Client: Which surface does this minibinder cover on its target, the Up-regulated in Daf-2 domain-containing protein from Pseudoalteromonas?

Consultant: A face of strands and the loops bordering them, where aromatic and aliphatic side chains lie among charged ones. Every structure and binding verdict here is computed, not measured.

Client: The target sequence is: MSKGNLNVSITNLTGETIYDVSFLHNYKNDAYNEGRTATIEKGETIGVGEVTFWTESENDAANFWWVQFEHFETYYASQLGKFNCELTIDDKTSDGAVRIIVTLDEMTVTPPVSDPKSTKIKATKR

The starting binder is: DEEEYYEIVEKFLDEQIKKAKGKVLNMADLVKEFKAFAKENGYSKEERAVMWDILQDLYYEYLV

Backbone model:
């Protein structure tokens, strides 16, 4: 079992500037990583923080991701606590970063080596 | 007991919502406040894990 750390960026493909942008990553219930930026202009990529995770000998579902942002005074969010995109030892040993790509409908988490995964983003009642 | 933790987390979240004064409560801020709250009250790692699961559910209900 060994500890990994990767930088995280968010790319804004919503077609407009988004505000109050944040992500959350948790490794099981042991590590909670969060990052925030006030603004990402359309088409821009902004580094927002780092995530800590552990590589285990088993392929367990352990890495969960979430994003939230404001677009034209409406908040959009992915499902909290349910979207899994795994990080592996190959990701840990790479020189790459995790890229989160957002539209108004979808978040895609792209690890540096492992397969990307996507989930829906929804407008909130907030 | 889980119901006791539920009531504690519900009250914590209500307080955070009030502090936001009508603005959408940001999850990154909420996580920072929860870490501080748990430290101030001396909750164990196991207690924090239970409370975190509850907080995620309640925040999602607040948001959507």
């Amino acid at each position: 079992m060994s500890k990994g750390n990767l930088n995280v960026s968010i790319t804004n493909l919503t077609g407009e500037t988004i505000y109050d942008v944040s992500f959350l990553h948790n490794y099981k219930n042991d590590a909670y990583n969060e990052g925030r930026t006030a603004t990402i202009e359309k088409g821009e990529t902004i580094g927002v923080g780092e995530v800590t995770f552990w590589t285990e000998s088993e392929n367990d579902a352990a890495n969960f991701w979430w994003v939230q942002f404001e677009h034209f005074e409406t908040y959009y969010a992915s499902q909290l606590g349910k979207f899994n995109c795994e990080l592996t030892i190959d990701d840990k040993t790479s020189d790459g970063a995790v890229r989160i790509i957002v539209t108004l409908d979808e978040m895609t988490v792209t690890p540096p080596v492992s397969d990307p995964k996507s989930t829906k983003i929804k407008a909130t009642k907030r | 007991d889980e119901e006791e933790y539920y009531e504690i987390v519900e009250k914590f979240l209500d307080e955070q919502i009030k502090k936001a004064k009508g603005k959408v409560l940001n999850m990154a801020d909420l996580v920072k406040e929860f870490k501080a709250f748990a430290k101030e009250n001396g909750y164990s790692k196991e207690e924090r894990a239970v409370m975190w699961d509850i907080l995620q559910d309640l925040y999602y209900e607040y948001l959507v």

Each candidate is compared with the incumbent, the best design so far. Take F34->H + A49->M. The binder's F34, in helix 2, has no steady target contact, while A49, in helix 3, rests on the target's N29. Is predicted binding tightened or loosened?

Consultant: Tightened, by the look of it, so this becomes the incumbent. H34 still makes no steady contact, but M49 reaches the target's D30 as well as N29. The longer side chain plausibly covers more of that edge, though this pair alone cannot assign the credit.

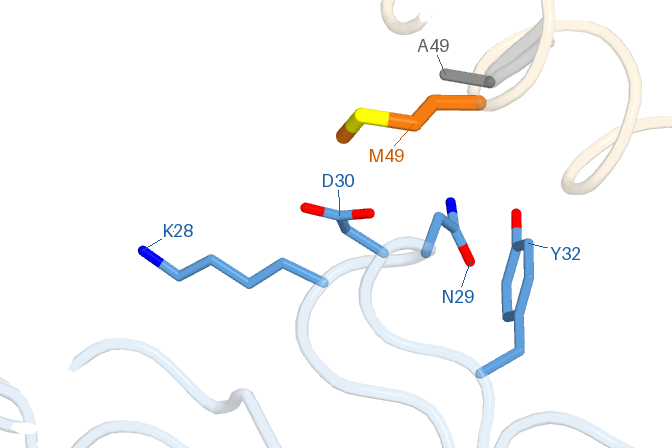
A49->M beside the target's K28, N29, D30 and Y32, with the old side chain gray, the new one orange and target residues blue. The close-ups each come from a single predicted structure, whose polar contacts are dashed; the text follows the consensus of the predictions, so the two can differ.

Client: The binder's R48, in helix 3, forms a salt bridge with the target's D30. Does R48->E cost us anything in predicted binding?

Consultant: No, it gains a great deal, and we carry it forward. E48 packs against the target's Y32 and hydrogen-bonds to it, while the binder's K35 picks up a salt bridge with the target's E34. Securing that tyrosine seems to outweigh the salt bridges given up, perhaps because exposed ion pairs compete with water.

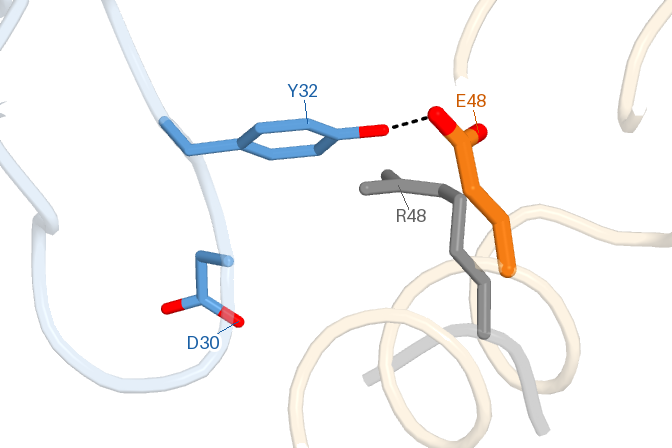
R48->E with the target's D30 and Y32.

Client: The binder's loop residue V24 lies against the target's Y75 and R126, and its Y62, in helix 3, packs on R126 and hydrogen-bonds to it through backbone. Does V24->F + Y62->Q represent an improvement?

Consultant: No, a large predicted regression. F24 touches the target's Q68, Y75, A77 and T124, Q62 makes only a backbone bond with the target's K125, and the pose shifts. Both positions let go of R126, which may matter, but either substitution could be responsible.

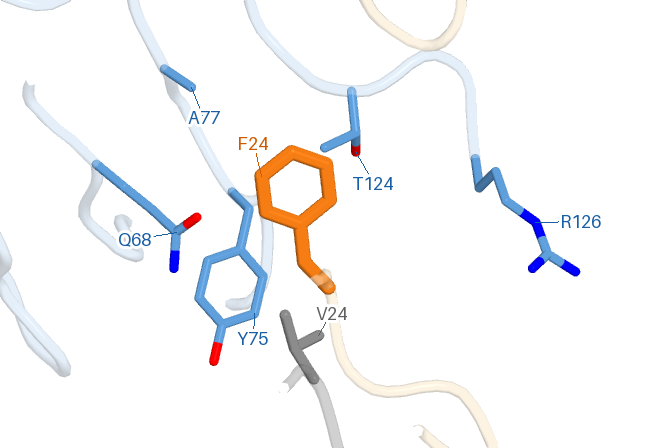
V24->F among the target's Q68, Y75, A77, T124 and R126.

Client: The binder's W52, in helix 3, packs against the target's L24 and Y32 and hydrogen-bonds to the target's N26. In what direction, if any, would W52->Q move binding?

Consultant: Sharply downward, in the prediction. The binder adopts a different pose, with Q52 against the target's L80. Glutamine can donate a hydrogen bond, but it probably cannot replace the broad indole surface spanning leucine and tyrosine.

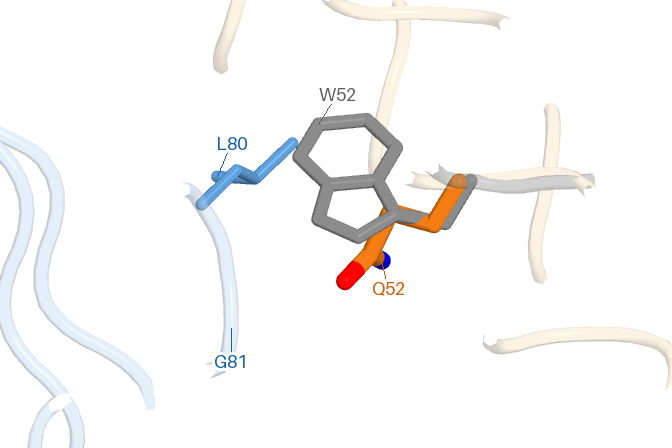
W52->Q near the target's L80 and G81, with the old binder laid onto the new pose.

Client: The binder's own N26, in the loop before helix 2, hydrogen-bonds to the target's D20 and leans on its R36. With N26->K, is binding tightened or loosened?

Consultant: Greatly loosened, as modelled. No placement of the binder is reliable, so I cannot describe new contacts. A long, positive side chain may be unwelcome beside the target's R36, even with an acid nearby.

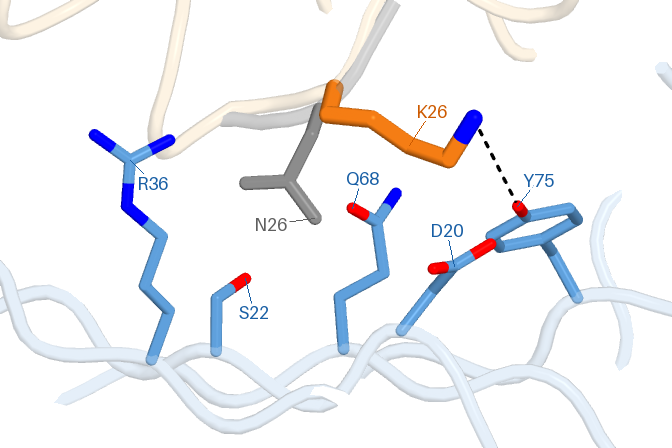
N26->K with the target's D20, S22, R36, Q68 and Y75.

Client: Does N26->D, replacing that same asparagine between the target's D20 and R36, cost us anything?

Consultant: Yes, predicted binding is lost, though less than with lysine. D26 forms a salt bridge with R36 but gives up the bond to D20. Between opposite charges, a neutral amide presumably suits both neighbors, whereas either charge repels one.

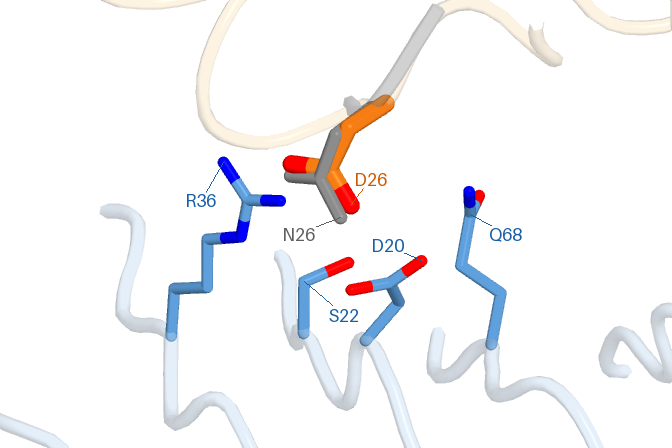
N26->D with the target's D20, S22, R36 and Q68.

Client: Near the end of helix 3, the binder's L63 nestles against the target's W66, T124 and R126. Is L63->A an improvement?

Consultant: No, a major regression is predicted. Alanine keeps T124 and makes a backbone bond with the target's K125, but loses W66 and R126. The pose shifts, and the binder's N26 leaves the target's D20 and R36. Leucine's reach seems to help seat the whole binder.

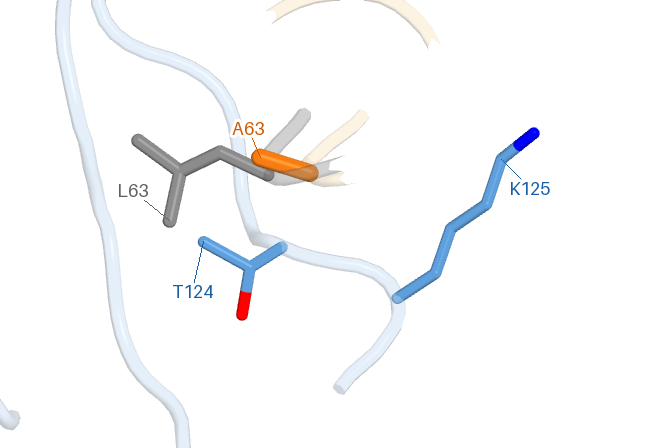
L63->A by the target's T124 and K125, with the old binder laid onto the new pose.

Client: The binder's M27, in helix 2, sits on the target's L24 and W66. Which way, if any, would M27->Y move binding?

Consultant: Steeply downward, by prediction, with no trustworthy pose to inspect. Flexible methionine can mold itself to that hydrophobic patch, where a rigid ring with a polar tip probably fits poorly.

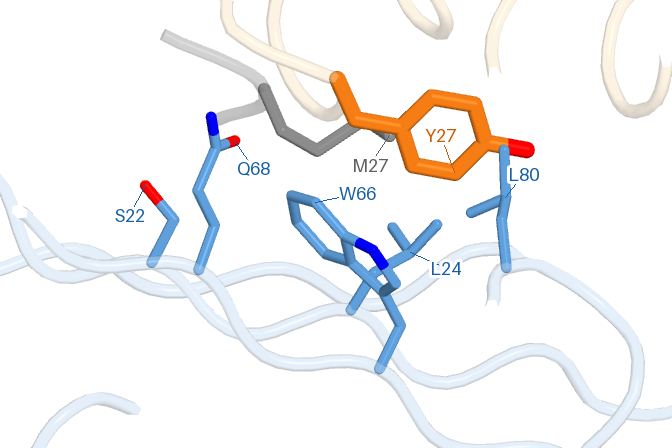
M27->Y amid the target's S22, L24, W66, Q68 and L80.

Client: In the incumbent, the binder's M49 covers the target's N29, D30, A31 and Y32. With the reversion M49->A, is binding tightened or loosened?

Consultant: Much loosened, the prediction suggests. Alanine only grazes N29, and the binder's K35 loses its bond to the backbone of the target's Y32. This isolates methionine's value in the present design and suggests it contributed to the earlier paired gain.

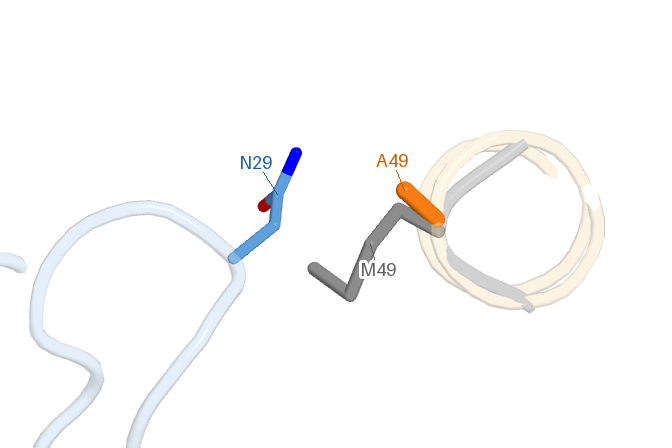
M49->A beside the target's N29, with the old binder laid onto the new pose.

Client: Does L63->Y cost anything, given the binder leucine's contacts with the target's W66, T124 and R126?

Consultant: Yes, much predicted binding is lost. Y63 touches R126 and bonds backbone to backbone with the target's K125, but no longer packs on W66 or T124. Since both smaller and larger residues fare badly, shape seems to matter more than bulk.

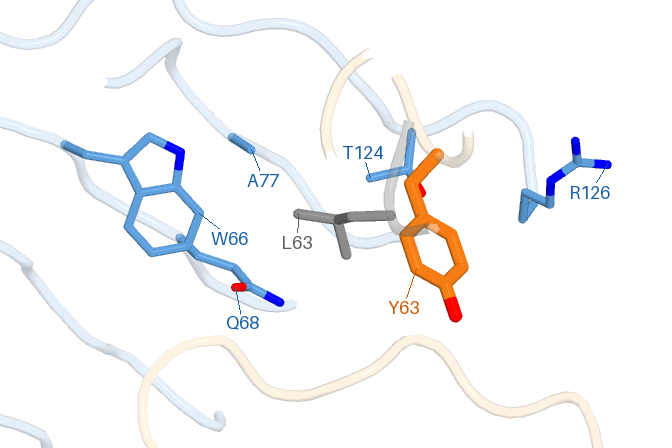
L63->Y with the target's W66, Q68, A77, T124 and R126.

Client: Consider W52->F + Y62->H. The binder's W52 engages the target's L24, Y32 and N26, and its Y62 holds the target's R126. Is that an improvement?

Consultant: No, a severe regression in the model. F52 retains the packing but cannot hydrogen-bond to the target's N26. H62 keeps its R126 contacts and even adds a hydrogen bond. The missing indole bond is a reasonable suspect, but the two effects cannot be separated.

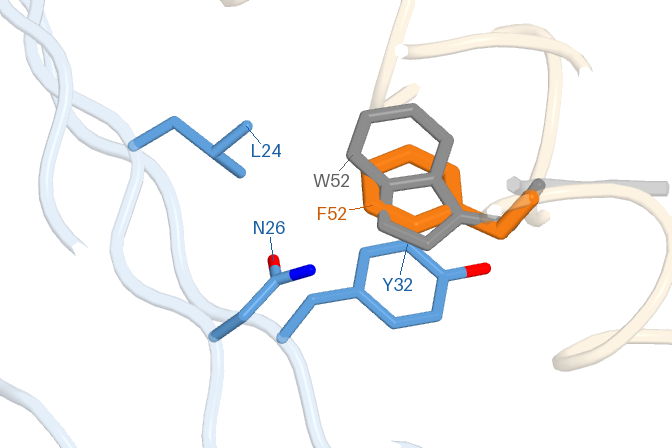
W52->F with the target's L24, N26 and Y32.

Client: The binder's K45, in helix 3, just brushes the target's D30, while its L63 meets the target's W66, T124 and R126. Where would K45->R + L63->I take binding?

Consultant: Far downward, as computed. R45 gains a salt bridge with D30, but I63 has only a backbone bond with the target's K125, and the pose shifts. Isoleucine branches closer to the backbone and may miss leucine's niche, although arginine's share is unknown.

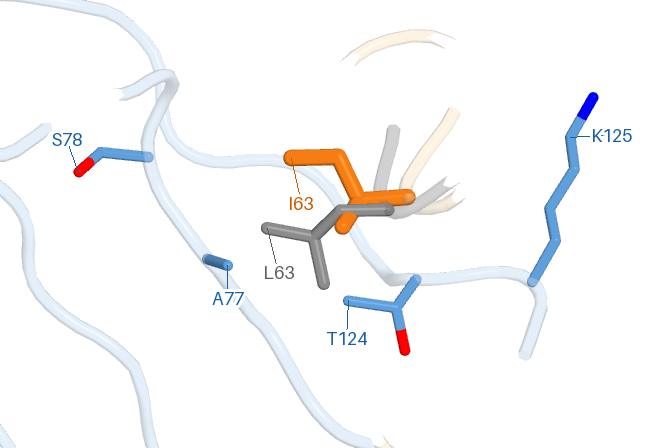
L63->I near the target's A77, S78, T124 and K125, with the old binder laid onto the new pose.

Client: The binder's Y62 has packing and a backbone hydrogen bond with the target's R126. With Y62->F alone, is binding tightened or loosened?

Consultant: Loosened considerably, going by the prediction. F62 hardly reaches the target's K125 and R126, and the binder's N26 again leaves the target's D20 and R36. Only a hydroxyl is removed, and the contacts do not explain why it matters so much.

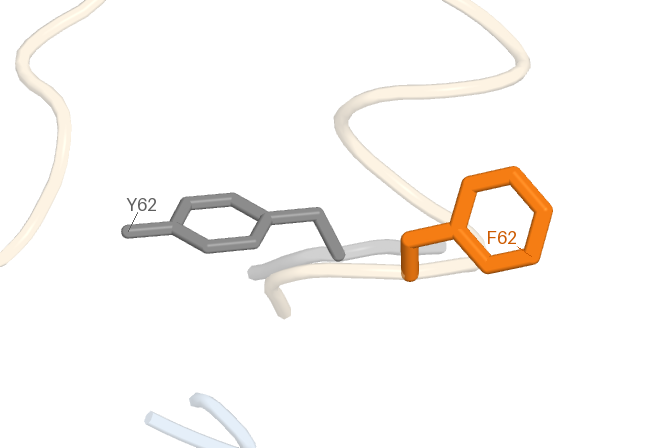
Y62->F, with the old binder laid onto the new pose and no target residue close enough to draw.

Client: The binder's K35, in helix 2, packs on the target's Y32, bonds to its backbone and pairs with the target's E34. The binder's E61, in helix 3, has a backbone hydrogen bond with the target's K125. Does K35->I + E61->M cost us anything?

Consultant: Yes, predicted binding drops, and the pose is different. I35 merely skims the target's N29 and Y32, and M61 scarcely meets K125. Isoleucine cannot supply lysine's polar bonds, a plausible cause, though neither substitution is isolated.

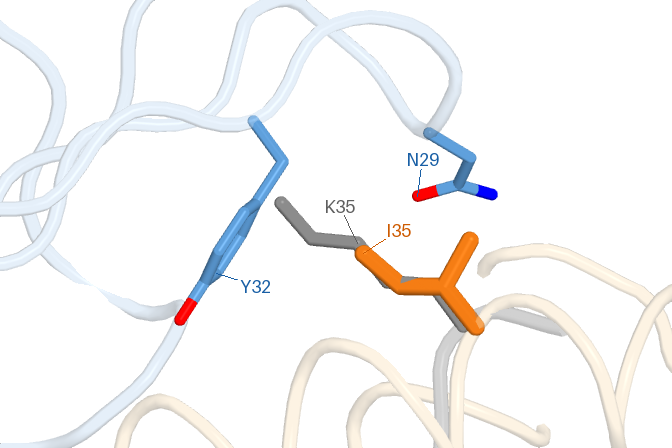
K35->I near the target's N29 and Y32, with the old binder laid onto the new pose.

Client: Would L63->Q improve on the binder leucine's fit against the target's W66, T124 and R126?

Consultant: No, it is predicted to be far worse. Like alanine, glutamine touches T124 and bonds to the backbone of the target's K125 in a shifted pose. Every replacement so far loses W66, suggesting that leucine's nonpolar fit against that ring is important.

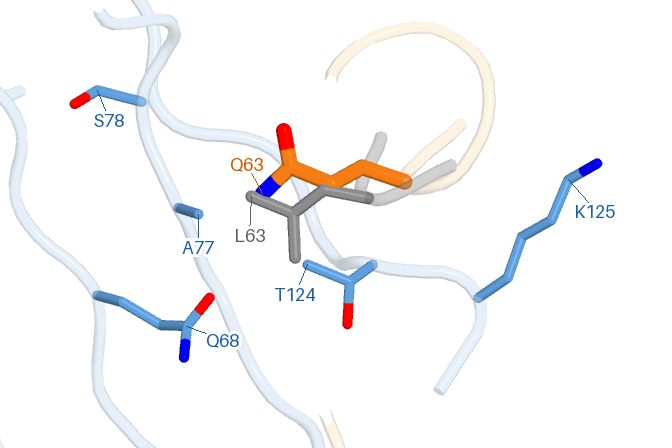
L63->Q near the target's Q68, A77, S78, T124 and K125, with the old binder laid onto the new pose.

Client: The binder's K45 makes glancing contact with the target's D30, and its M49 spans the target's N29 through Y32. In what direction would K45->E + M49->L move binding?

Consultant: Strongly downward, the model says. E45 remains marginal, L49 misses the target's A31, and the binder's E48 stops packing on the target's Y32. Leucine's shorter reach, an acid placed near D30, or both could be to blame.

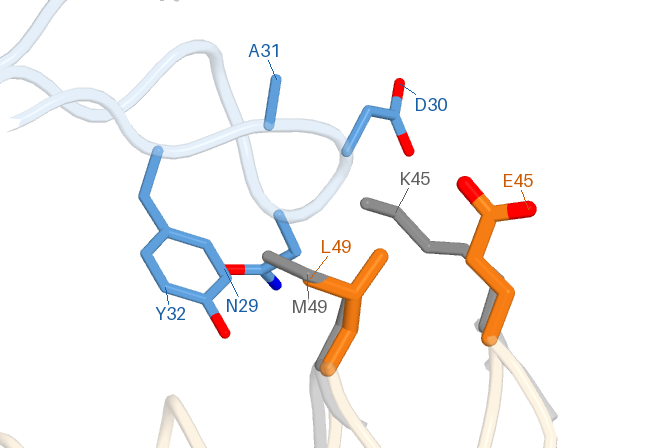
K45->E + M49->L with the target's N29, D30, A31 and Y32.

Client: In helix 2, the binder's V31 rests on the target's Y32 and E34, and its H34 only brushes Y32. With V31->A + H34->Y, is binding tightened or loosened?

Consultant: Substantially loosened, on the prediction. A31 on the binder barely reaches the target's L24. Y34 packs on the target's Y32, but the binder's E48 and M49 no longer do. The new ring may displace better partners, or losing valine may leave a gap.

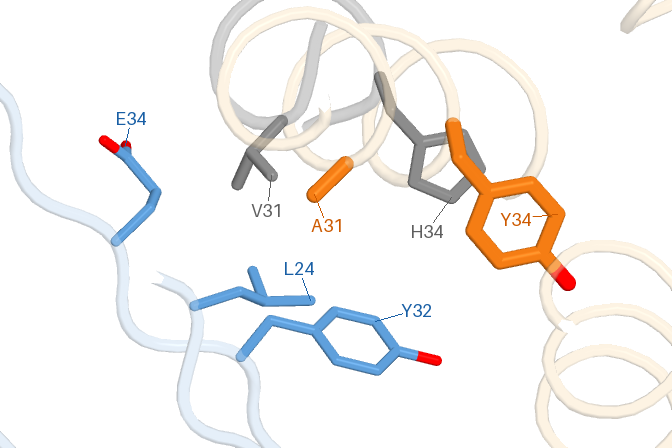
V31->A + H34->Y with the target's L24, Y32 and E34.

Client: The binder's Y60, in helix 3, lies on the target's W66 and L80. Does Y60->E cost us anything?

Consultant: No, it brings a large predicted gain and becomes the incumbent. E60 gives up W66 but still packs on L80 and now hydrogen-bonds to its backbone. The binder's M27 also gains a backbone hydrogen bond with the target's Q68. Glutamate probably satisfies an exposed backbone amide while letting its neighbors settle closer.

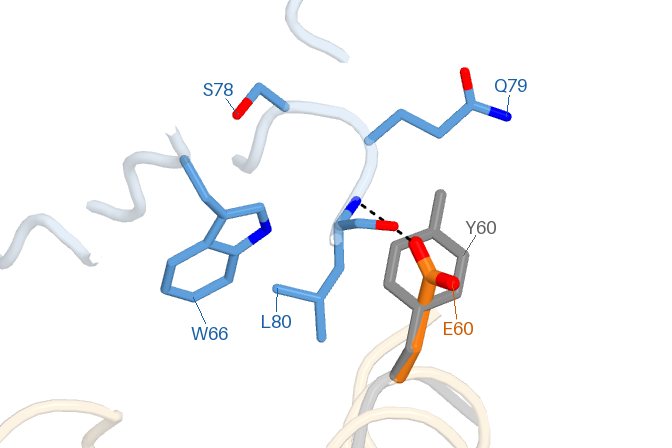
Y60->E with the target's W66, S78, Q79 and L80.

Client: Which design comes out best overall?

Consultant: That one, carrying F34->H + R48->E + A49->M + Y60->E. It is predicted to bind far better than the start, with a confidently modelled interface. Its sequence is: DEEEYYEIVEKFLDEQIKKAKGKVLNMADLVKEHKAFAKENGYSKEEEMVMWDILQDLYEEYLV

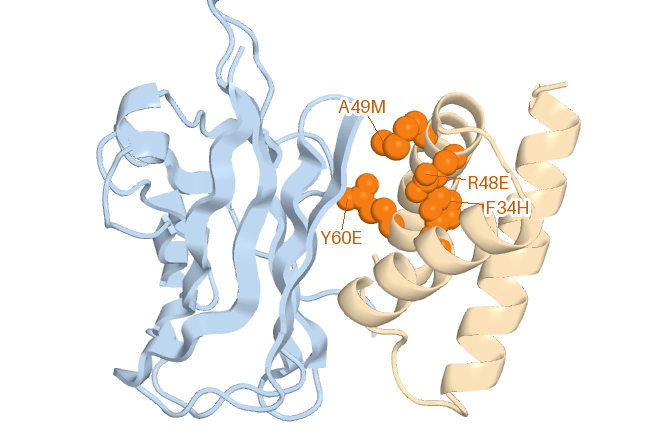
The final complex, with the target pale blue, the binder pale orange and side chains that differ from the start as orange spheres.

Client: So what does this target want from a binder?

Consultant: The predictions favor well-fitted hydrophobic side chains over the target's L24 and W66: flexible methionine at binder position 27, tryptophan with its hydrogen bond donor at 52, and leucine at 63. Around the target's Y32, they favor glutamate at 48 and a long methionine at 49, with lysine at 35 and valine at 31 supported only by paired substitutions.

At the margins, they favor neutral asparagine at binder position 26 between the target's D20 and R36, glutamate at 60 for the backbone of the target's L80, and tyrosine at 62 against the target's R126. They argue against a charge at 26, a bulky ring at 27, and trimming 49 or 52. Nor do they reward salt bridges for their own sake: the candidates whose new side chain makes one fare worse, while trading one for contact with the target's Y32 fares far better.